# Substitutions in an antibody Fv against a YchJ-like protein

The target is the YchJ-like middle NTF2-like domain-containing protein from Sphingobacterium.

Target sequence: MIKANDACPCCSGSAFSECCQLIHLSPAKAQTAEALMRARYSAFATADIDFLYNTYHPTTKRFQNKNSIRQWAMENKWMQLVILKSTIHTVEFEAHYLDANMEVQVHHEKSTFKKQGELWYYVDGH

Starting Fv, numbered sequentially along each chain: VH: QVQLVQSGAEVKKPGSSVKVSCKASGYTFTDGFWEWVRQAPGQGLEWMGIIAPEDGYTDYNQRFKGRVTITADESTSTAYMELSSLRSEDTAVYYCARTDDTVGDILELWGQGTLVTVSS VL: DIVMTQTPLSLSVTPGQPASISCRSSQSRYVDFGRHPLHWYLQKPGQSPQLLIYEASNRASGVPDRFSGSGSGTDFTLKISRVEAEDVGVYYCMQSVQAPLTFGQGTKLEIK

Predicted starting complex, target first:
């Protein structure tokens, strides 16, 4: 388990307690799409399924299954997040993880986010 | 085991409406979604819409242009799908399916289907 | 809408031989760093659809291990390592990344 004083799994260089943990405790502290992206990556690394489920945009949330999210979070070993480019509504990144077959994956994706009220929500990736 | 039991087959005239029921039996999921999918004779599957009864959320396939209304009665564990302004191309088997946010895979539990025939 | 295209639309297979069905999505969609909300269903003659594979590669409960799913991006495959008589029916892929949920056209599998 990631401890409060450990480096944040999102690879920001800050301690977890001073980075994504603040957002896990108060989602409104994610001020940008990138901040939410980092917090969601860290939530996979810490298996915070409720944070993940509740930060899906409603159009995505209704088709998600918590057991599937939990299985995905727990079967992968999350190694590194590399942010390549951020815009207001998108984050392009590489996710590095060891999958269930013990194979290293470098997943490149452009994720889409929307703001609704004071909160950012994850939509999907391409 | 939980079963979804749907109302019986119906024959309807064009321009009328049909309301198909779907009752969950066995035990009731506390947080669940009801979805409706139809299948015209010899054709594939077409998603119609969803209801999340706990908060009243609904979403519909725009292809039906507001002709479909999905409702649920949690006290009886029953969902309903009403399709109005029926046309001959609405002849199909109508399925309900259920899932929730704590149970496995999407559209895992299906009803037996209800044939609706629209003929003049 | 996301269009799901299956190939082939029909298969005739000798029992014990492998079968492979492709599903192509009109858009590359992921959830959560490579989860693919892409599922496979079998509709046996006279029955409701039943889930075989969820999220591209996970077998549903009770599904034999001769069924496997794979793929990423826009291209997904369902494989049956050895076809049995009980596998007869129509196979559908379905995406659940966004509404409306959309199915492929179906692939009818028959035994020679």
């Amino acid at each position: 388990m990631i401890k409060a004083n450990d480096a944040c799994p999102c690879c920001s260089g800050s301690a977890f307690s001073e980075c994504c943990q603040l957002i896990h405790l108060s989602p409104a502290k994610a001020q940008t799409a990138e901040a939410l992206m980092r917090a969601r990556y860290s939530a996979f690394a810490t298996a915070d399924i409720d944070f993940l489920y509740n930060t899906y945009h409603p159009t995505t949330k209704r088709f998600q299954n918590k057991n599937s999210i939990r299985q995905w979070a727990m079967e992968n070993k999350w190694m590194q997040l590399v942010i390549l480019k951020s815009t207001i509504h998108t984050v392009e990144f590489e996710a590095h993880y060891l999958d269930a077959n013990m194979e290293v994956q470098v997943h490149h994706e452009k994720s889409t986010f929307k703001k609704q009220g004071e909160l950012w929500y994850y939509v999907d990736g391409h | 085991q939980v079963q979804l039991v749907q109302s019986g087959a119906e024959v309807k005239k064009p321009g009328s409406s049909v309301k198909v029921s779907c009752k969950a039996s066995g035990y009731t999921f506390t947080d669940g979604f009801w979805e409706w999918v139809r299948q015209a004779p010899g054709q594939g599957l077409e998603w119609m819409g969803i209801i999340a009864p706990e908060d009243g959320y609904t979403d519909y396939n725009q292809r039906f242009k507001g002709r479909v209304t999905i409702t649920a009665d949690e006290s009886t564990s029953t969902a309903y799908m009403e399709l109005s302004s029926l046309r001959s191309e609405d002849t199909a088997v109508y399925y309900c399916a259920r899932t929730d946010d704590t149970v496995g895979d999407i559209l895992e539990l299906w009803g037996q289907g209800t044939l609706v025939t629209v003929s003049s | 809408d996301i269009v799901m295209t299956q190939t082939p639309l029909s298969l005739s297979v000798t029992p014990g031989q492998p079968a492979s069905i492709s599903c192509r999505s009109s858009q590359s969609r992921y959830v959560d760093f490579g989860r693919h909300p892409l599922h496979w269903y079998l509709q046996k003659p006279g029955q409701s659809p039943q889930l075989l594979i969820y999220e591209a590669s996970n077998r549903a409960s009770g599904v034999p291990d001769r069924f496997s799913g794979s793929g990423s991006g826009t291209d997904f495959t369902l494989k049956i390592s050895r076809v049995e008589a009980e596998d007869v029916g129509v196979y559908y892929c379905m995406q659940s990344v966004q509404a409306p949920l959309t199915f492929g056209q179906g692939t009818k599998l028959e035994i020679k």

All structures and binding effects described here are predicted by computation, and none has been measured.

## Heavy-chain D101Y and light-chain V97D

Heavy-chain D101Y with light-chain V97D ranks worse than the starting Fv. Tyr101 keeps the backbone hydrogen bond to target Lys66 and adds packing against target Tyr53. However, Asp97 places a negative charge near target Asp124, and light-chain CDR1 loses contacts with target Tyr56, His107 and Glu109. Repulsion may outweigh the added packing.

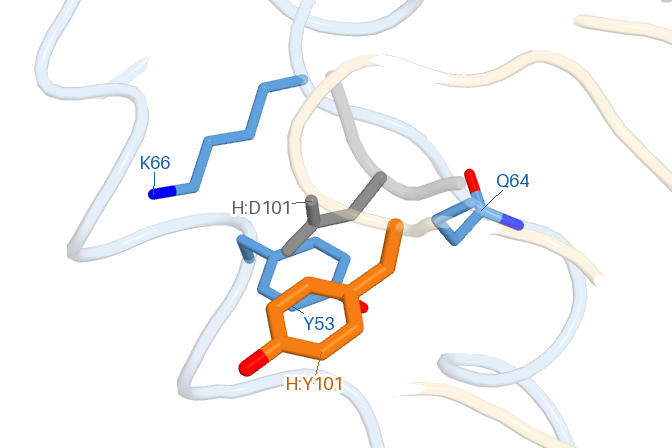
Heavy-chain D101Y, with the old side chain gray, the new one orange, and target Tyr53, Gln64 and Lys66 blue. Dashes in these pictures mark polar contacts in a single prediction; the text counts only contacts that most of the models share.

## Heavy-chain Y57L and T102E

Combining heavy-chain Y57L and T102E is predicted to be advantageous, and this design becomes the current lead. Thr102 offers only a backbone hydrogen bond to target Asn67, whereas Glu102 also lies against target Lys66 and forms a salt bridge with it. Leu57 gives up the tyrosine's contact with target Arg62, which heavy-chain Ile50 now meets. The charge pair is a plausible source of the gain, although neither substitution is tested alone.

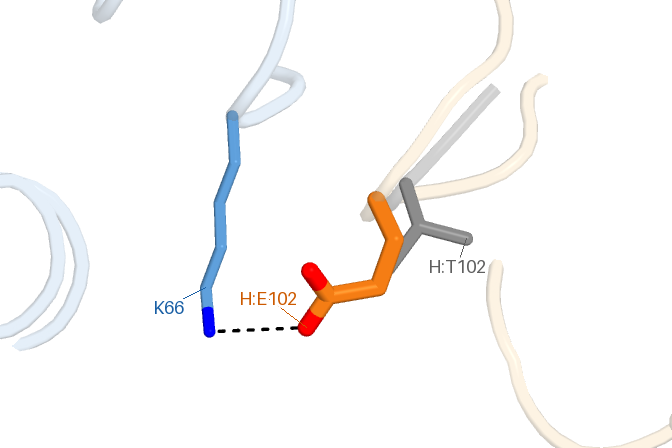
Heavy-chain T102E beside target Lys66.

## Heavy-chain D59E and light-chain F33I

Heavy-chain D59E plus light-chain F33I ranks about the same, so the current lead stays. Glu59 preserves the salt bridge to target Arg62 without the aspartate's packing. Ile33 still reaches target Met37, Tyr41, Phe44, Trp78 and Phe93, though no longer Arg40 or Ala95. This largely hydrophobic pocket appears to accept a branched aliphatic side chain too.

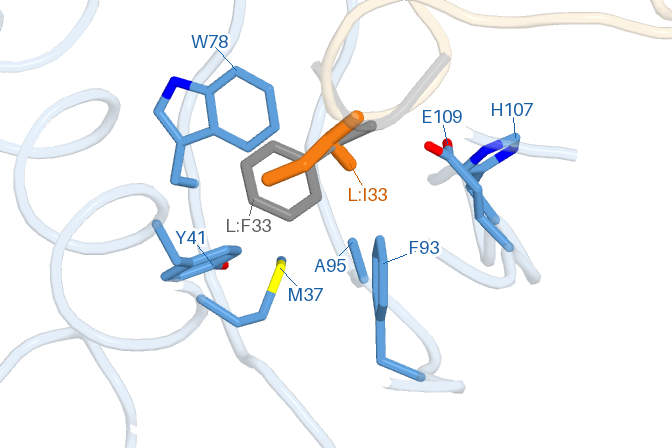
Light-chain F33I among target Met37, Tyr41, Trp78, Phe93 and Ala95.

## Heavy-chain I50L and light-chain E55G

The design with heavy-chain I50L and light-chain E55G ranks far worse. Ile50 rests against target Arg62 and Phe63, which the differently branched leucine only grazes. Glu55 makes little contact itself, but light-chain Tyr54 and Asn58 both lose their hydrogen bonds to target Gln71, perhaps because glycine loosens that segment.

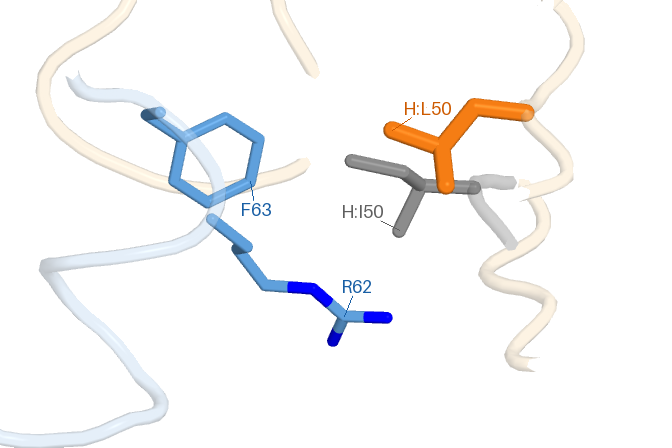
Heavy-chain I50L with target Arg62 and Phe63.

## Heavy-chain G104P and light-chain F33Y

Together, heavy-chain G104P and light-chain F33Y are predicted to be severely damaging. In the current lead, Gly104 skims target Asn65 and Asn67, while light-chain Phe33 fills the hydrophobic pocket. The variant cannot be placed reliably on the target, so explanations are speculative: proline may distort its loop, or the pocket may reject a hydroxyl.

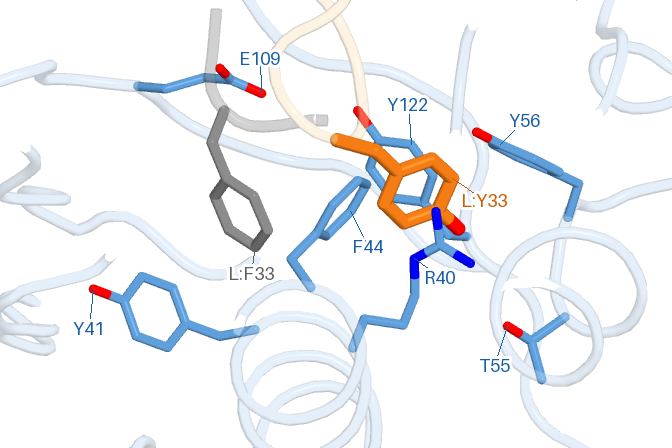
Light-chain F33Y laid onto the current lead's pose, near target Arg40, Tyr41, Phe44 and Glu109.

## Heavy-chain E102D and light-chain D32F

Pairing heavy-chain E102D with light-chain D32F ranks far worse. No trustworthy binding geometry emerges, but the old contacts suggest a reason. Asp32 forms a salt bridge with target Arg40 and a hydrogen bond with target Tyr56, and a phenyl ring can supply neither. Shortening Glu102 may also cost the pairing with target Lys66.

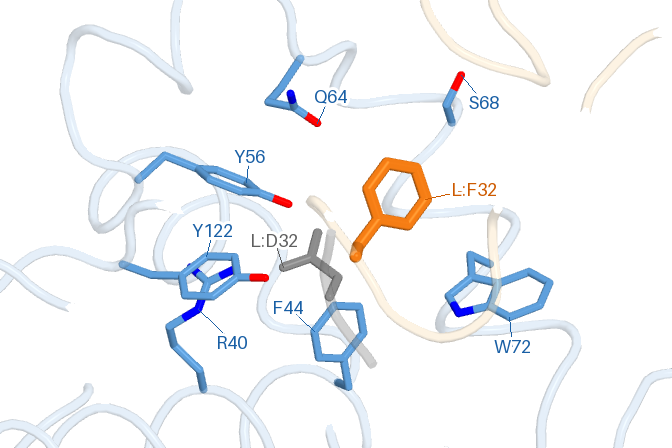
Light-chain D32F with target Arg40, Phe44, Tyr56, Trp72 and Tyr122.

## Heavy-chain F33Y and D101T

With heavy-chain F33Y and D101T, the design ranks better, and both substitutions are carried forward. Tyr33 leans on target Arg62 as the phenylalanine does. Thr101 keeps the aspartate's packing against target Tyr53 and its backbone hydrogen bond to target Lys66. These unchanged contacts do not explain the improvement.

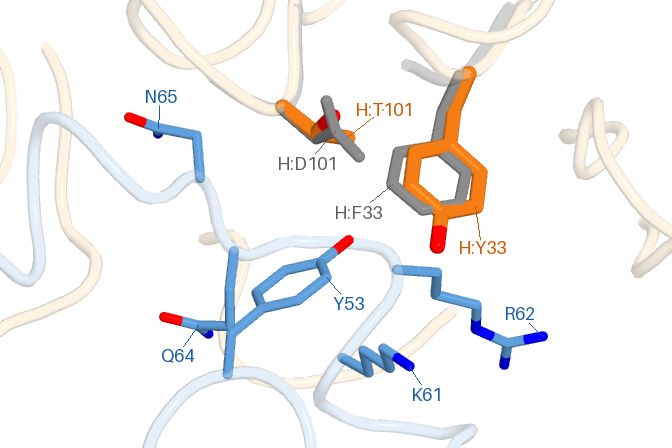
Heavy-chain D101T and F33Y near target Tyr53, Lys61, Arg62, Gln64 and Asn65.

## Light-chain G34Q and R35Y

Light-chain G34Q with R35Y ranks far worse than the current lead. Arg35 hydrogen-bonds to target Tyr56 and Gln64 and lies against Trp72. Tyr35 instead bonds to the backbone of target Phe63, while Gln34 takes over the tryptophan contact. The Fv shifts, and heavy-chain contacts with target Arg62, Phe63 and Lys66 are lost. The loop may lack room for the added bulk.

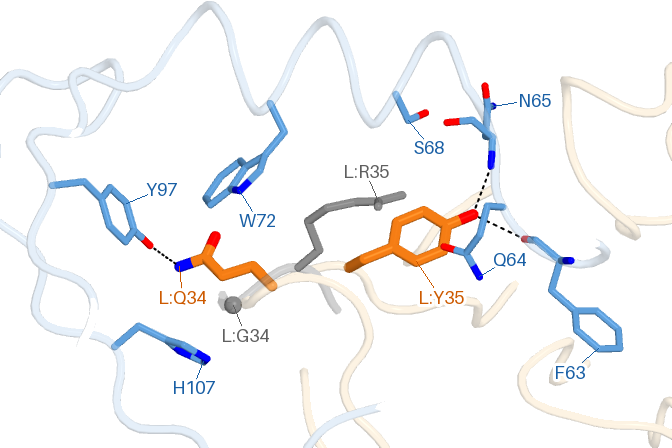
Light-chain R35Y and G34Q with target Phe63, Gln64, Trp72 and His107.

## Heavy-chain D59N and light-chain F33Y

Heavy-chain D59N alongside light-chain F33Y is predicted to be strongly damaging. Neutral Asn59 reduces the salt bridge with target Arg62 to a hydrogen bond. In a shifted pose, light-chain Tyr33 keeps target Phe44 but leaves the rest of the pocket for Ile69, Trp72 and a hydrogen bond to Tyr56. Both designs containing this tyrosine fare badly, which suggests that its hydroxyl suits the pocket poorly, though each carries a second substitution.

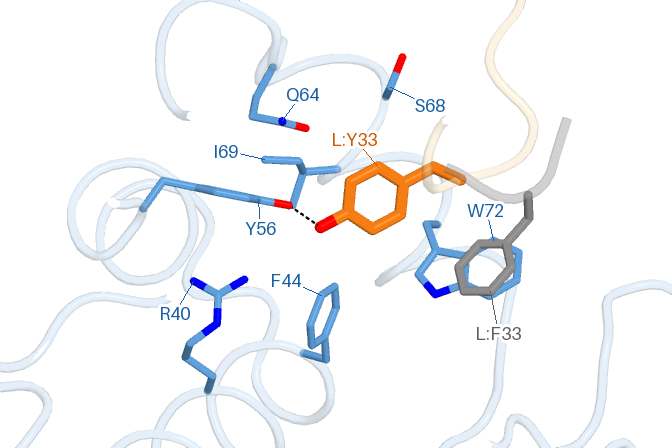
Light-chain F33Y, with the old binder laid onto the new pose, near target Phe44, Tyr56, Ile69 and Trp72.

## Light-chain V31Y and D32M

Introducing light-chain V31Y and D32M gives a design that ranks far worse. Tyr31 extends the valine's contact with target Tyr56 to Thr60, Gln64 and Asp124. Met32 touches target Arg40 but cannot reproduce the salt bridge, and the aspartate's hydrogen bond to target Tyr56 disappears. Some heavy-chain packing goes too. Extra local packing seems a poor trade for these polar interactions.

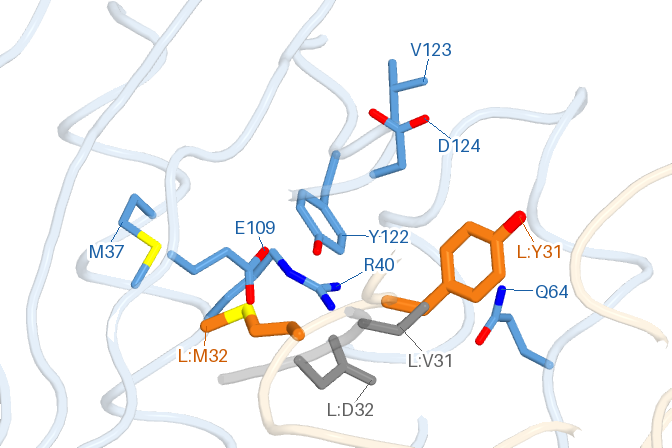
Light-chain D32M and V31Y with target Met37, Arg40, Gln64, Tyr122 and Asp124.

## Heavy-chain E102D and light-chain V31A

Heavy-chain E102D, this time with light-chain V31A, ranks worse. The shorter acid switches its salt bridge from target Lys66 to Arg70, and Ala31 hardly reaches target Tyr56, where the valine rests. Light-chain Phe33 also loses a backbone hydrogen bond to target Tyr97. Reduced reach at either substituted position could account for the decline.

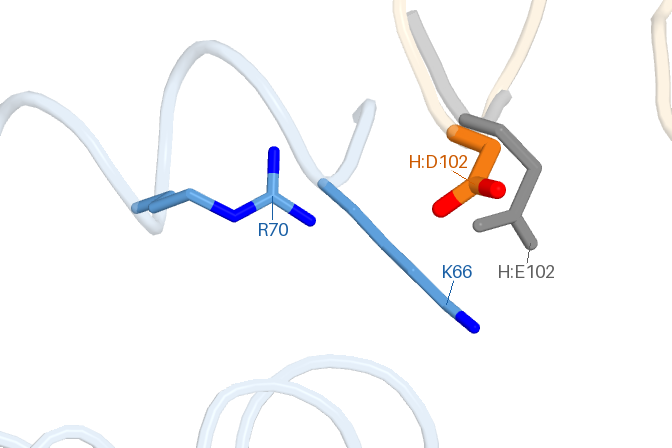
Heavy-chain E102D with target Lys66 and Arg70.

## Light-chain D32Y and V97Y

Light-chain D32Y and V97Y are jointly predicted to be very damaging. Tyr32 sits against target Phe44, Ile69 and Tyr122 without the aspartate's salt bridge or hydrogen bonds, and the Fv moves. Position 97 stays peripheral with either side chain. Phenylalanine, methionine and tyrosine at position 32 all accompany large drops, pointing to a need for the small acid.

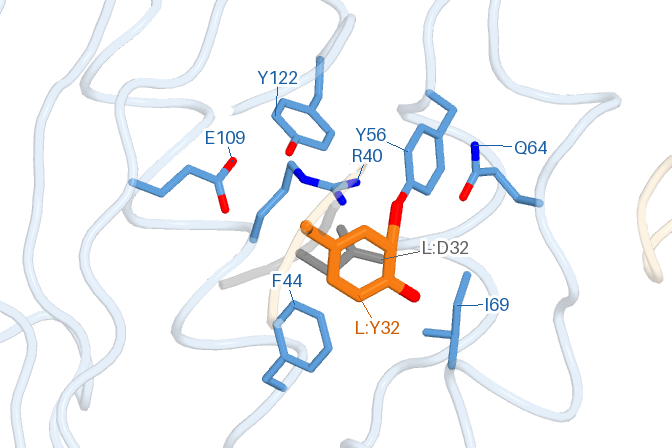
Light-chain D32Y among target Arg40, Phe44, Tyr56, Ile69 and Tyr122.

## Heavy-chain D105R and light-chain E55L

The combination of heavy-chain D105R and light-chain E55L ranks far worse. Asp105 hydrogen-bonds to target Asn67, whereas Arg105 merely brushes target Asn65. Leu55, like the glutamate, has only marginal contact with target Ser68. These small changes hardly explain so large a drop, although a positive charge may be unwelcome near a target stretch rich in lysine and arginine.

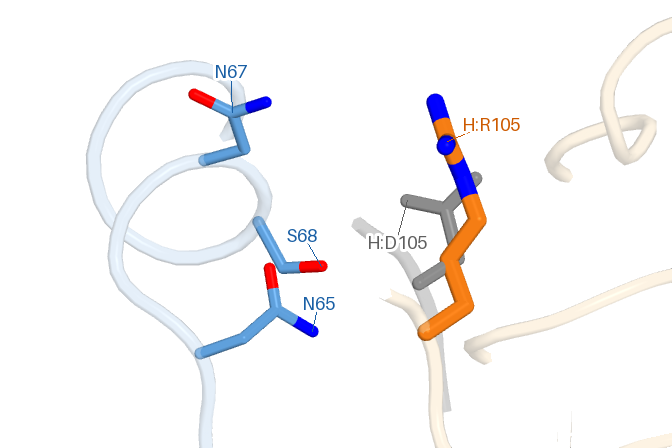
Heavy-chain D105R near target Asn65, Asn67 and Ser68.

## Heavy-chain D100A and G104A

Heavy-chain D100A and G104A are predicted to be tolerated, ranking about level with the current lead, and are not kept. Both positions go from glancing contact with target Asn65 to backbone hydrogen bonds with it. At target Phe63, light-chain Ser96 gains packing while light-chain Ala99 loses it. Additional hydrogen bonds evidently need not raise the ranking.

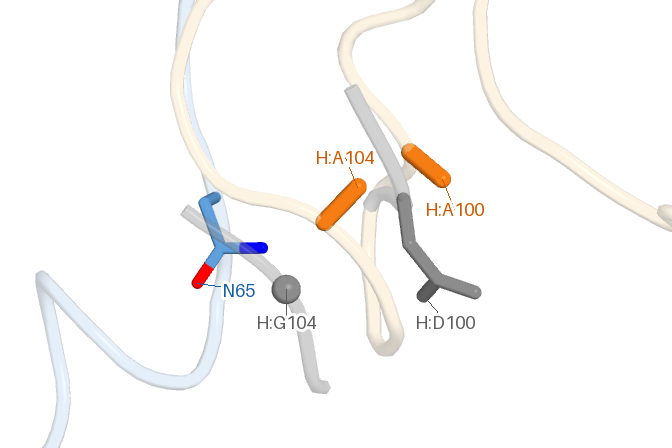
Heavy-chain G104A and D100A around target Asn65.

## Heavy-chain Y33D and light-chain A99W

Heavy-chain Y33D coupled with light-chain A99W ranks far worse. Asp33 loses the ring's contact with target Arg62 and forms no salt bridge, despite its complementary charge. Trp99 covers target Arg62 as well as Phe63, the alanine's partner, but heavy-chain Ile50 and Asp59 lose their packing there. The indole may be crowding out its neighbors.

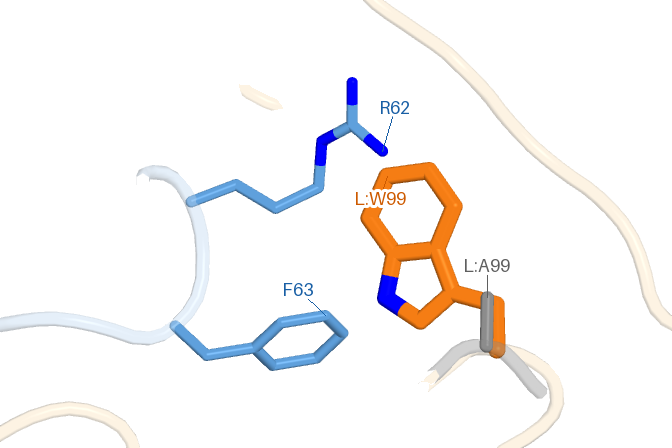
Light-chain A99W beside target Arg62 and Phe63.

## Light-chain R35L and Y54R

Light-chain R35L with Y54R ranks better and becomes the current lead. Leu35 stays against target Trp72 while giving up the arginine's hydrogen bonds to target Tyr56 and Gln64, so those appear dispensable. In the framework, Arg54 keeps the tyrosine's hydrogen bond to target Gln71 and adds one to Ser68, which light-chain Glu55 now also engages. The gain may come from this polar network, from having a nonpolar neighbor for the tryptophan, or both.

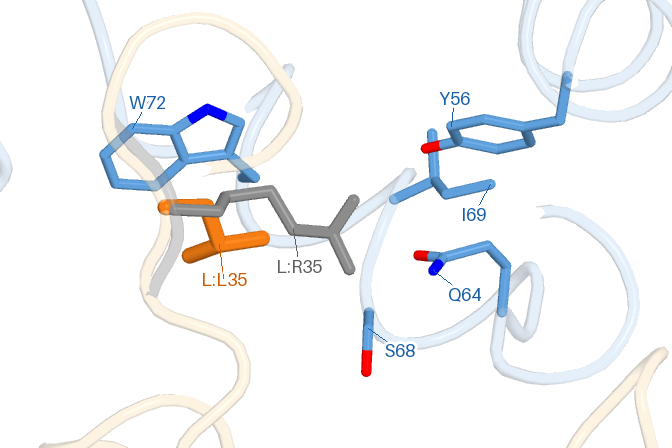
Light-chain R35L with target Tyr56, Gln64, Ser68, Ile69 and Trp72.

## The substitutions carried forward

The best design overall carries heavy-chain F33Y, Y57L, D101T and T102E with light-chain R35L and Y54R. It ranks far better than the starting Fv, and its interface is predicted with confidence.

Final sequence: VH: QVQLVQSGAEVKKPGSSVKVSCKASGYTFTDGYWEWVRQAPGQGLEWMGIIAPEDGLTDYNQRFKGRVTITADESTSTAYMELSSLRSEDTAVYYCARTDTEVGDILELWGQGTLVTVSS VL: DIVMTQTPLSLSVTPGQPASISCRSSQSRYVDFGLHPLHWYLQKPGQSPQLLIREASNRASGVPDRFSGSGSGTDFTLKISRVEAEDVGVYYCMQSVQAPLTFGQGTKLEIK

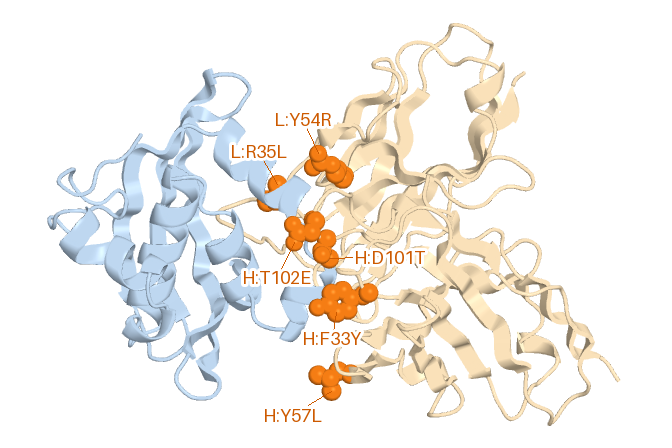
The final complex, with the target pale blue, the binder pale orange, and side chains that differ from the start as orange spheres.

## What the predictions favor against this target

The predictions favor an anchor in light-chain CDR1: Asp32 paired with target Arg40 and Tyr56, and phenylalanine or isoleucine at position 33 in the hydrophobic pocket. Nearby, the preferred light chain keeps Gly34 small, sets Leu35 against target Trp72, and offers polar Arg54, Glu55 and Asn58 to target Ser68 and Gln71.

On the heavy chain, they favor an aromatic residue at 33, isoleucine at 50 and an acid at 59 around target Arg62 and Phe63. Glu102 has the reach for target Lys66, and Asp105 supplies a hydrogen bond to target Asn67.

Because the substitutions come in pairs, individual blame remains an inference. Still, the predictions argue against bulky uncharged residues at light-chain 32, tyrosine at light-chain 33, added bulk at light-chain 34 or 99, and an acid near target Asp124. They also disfavor removing the acids at light-chain 55 and heavy-chain 105.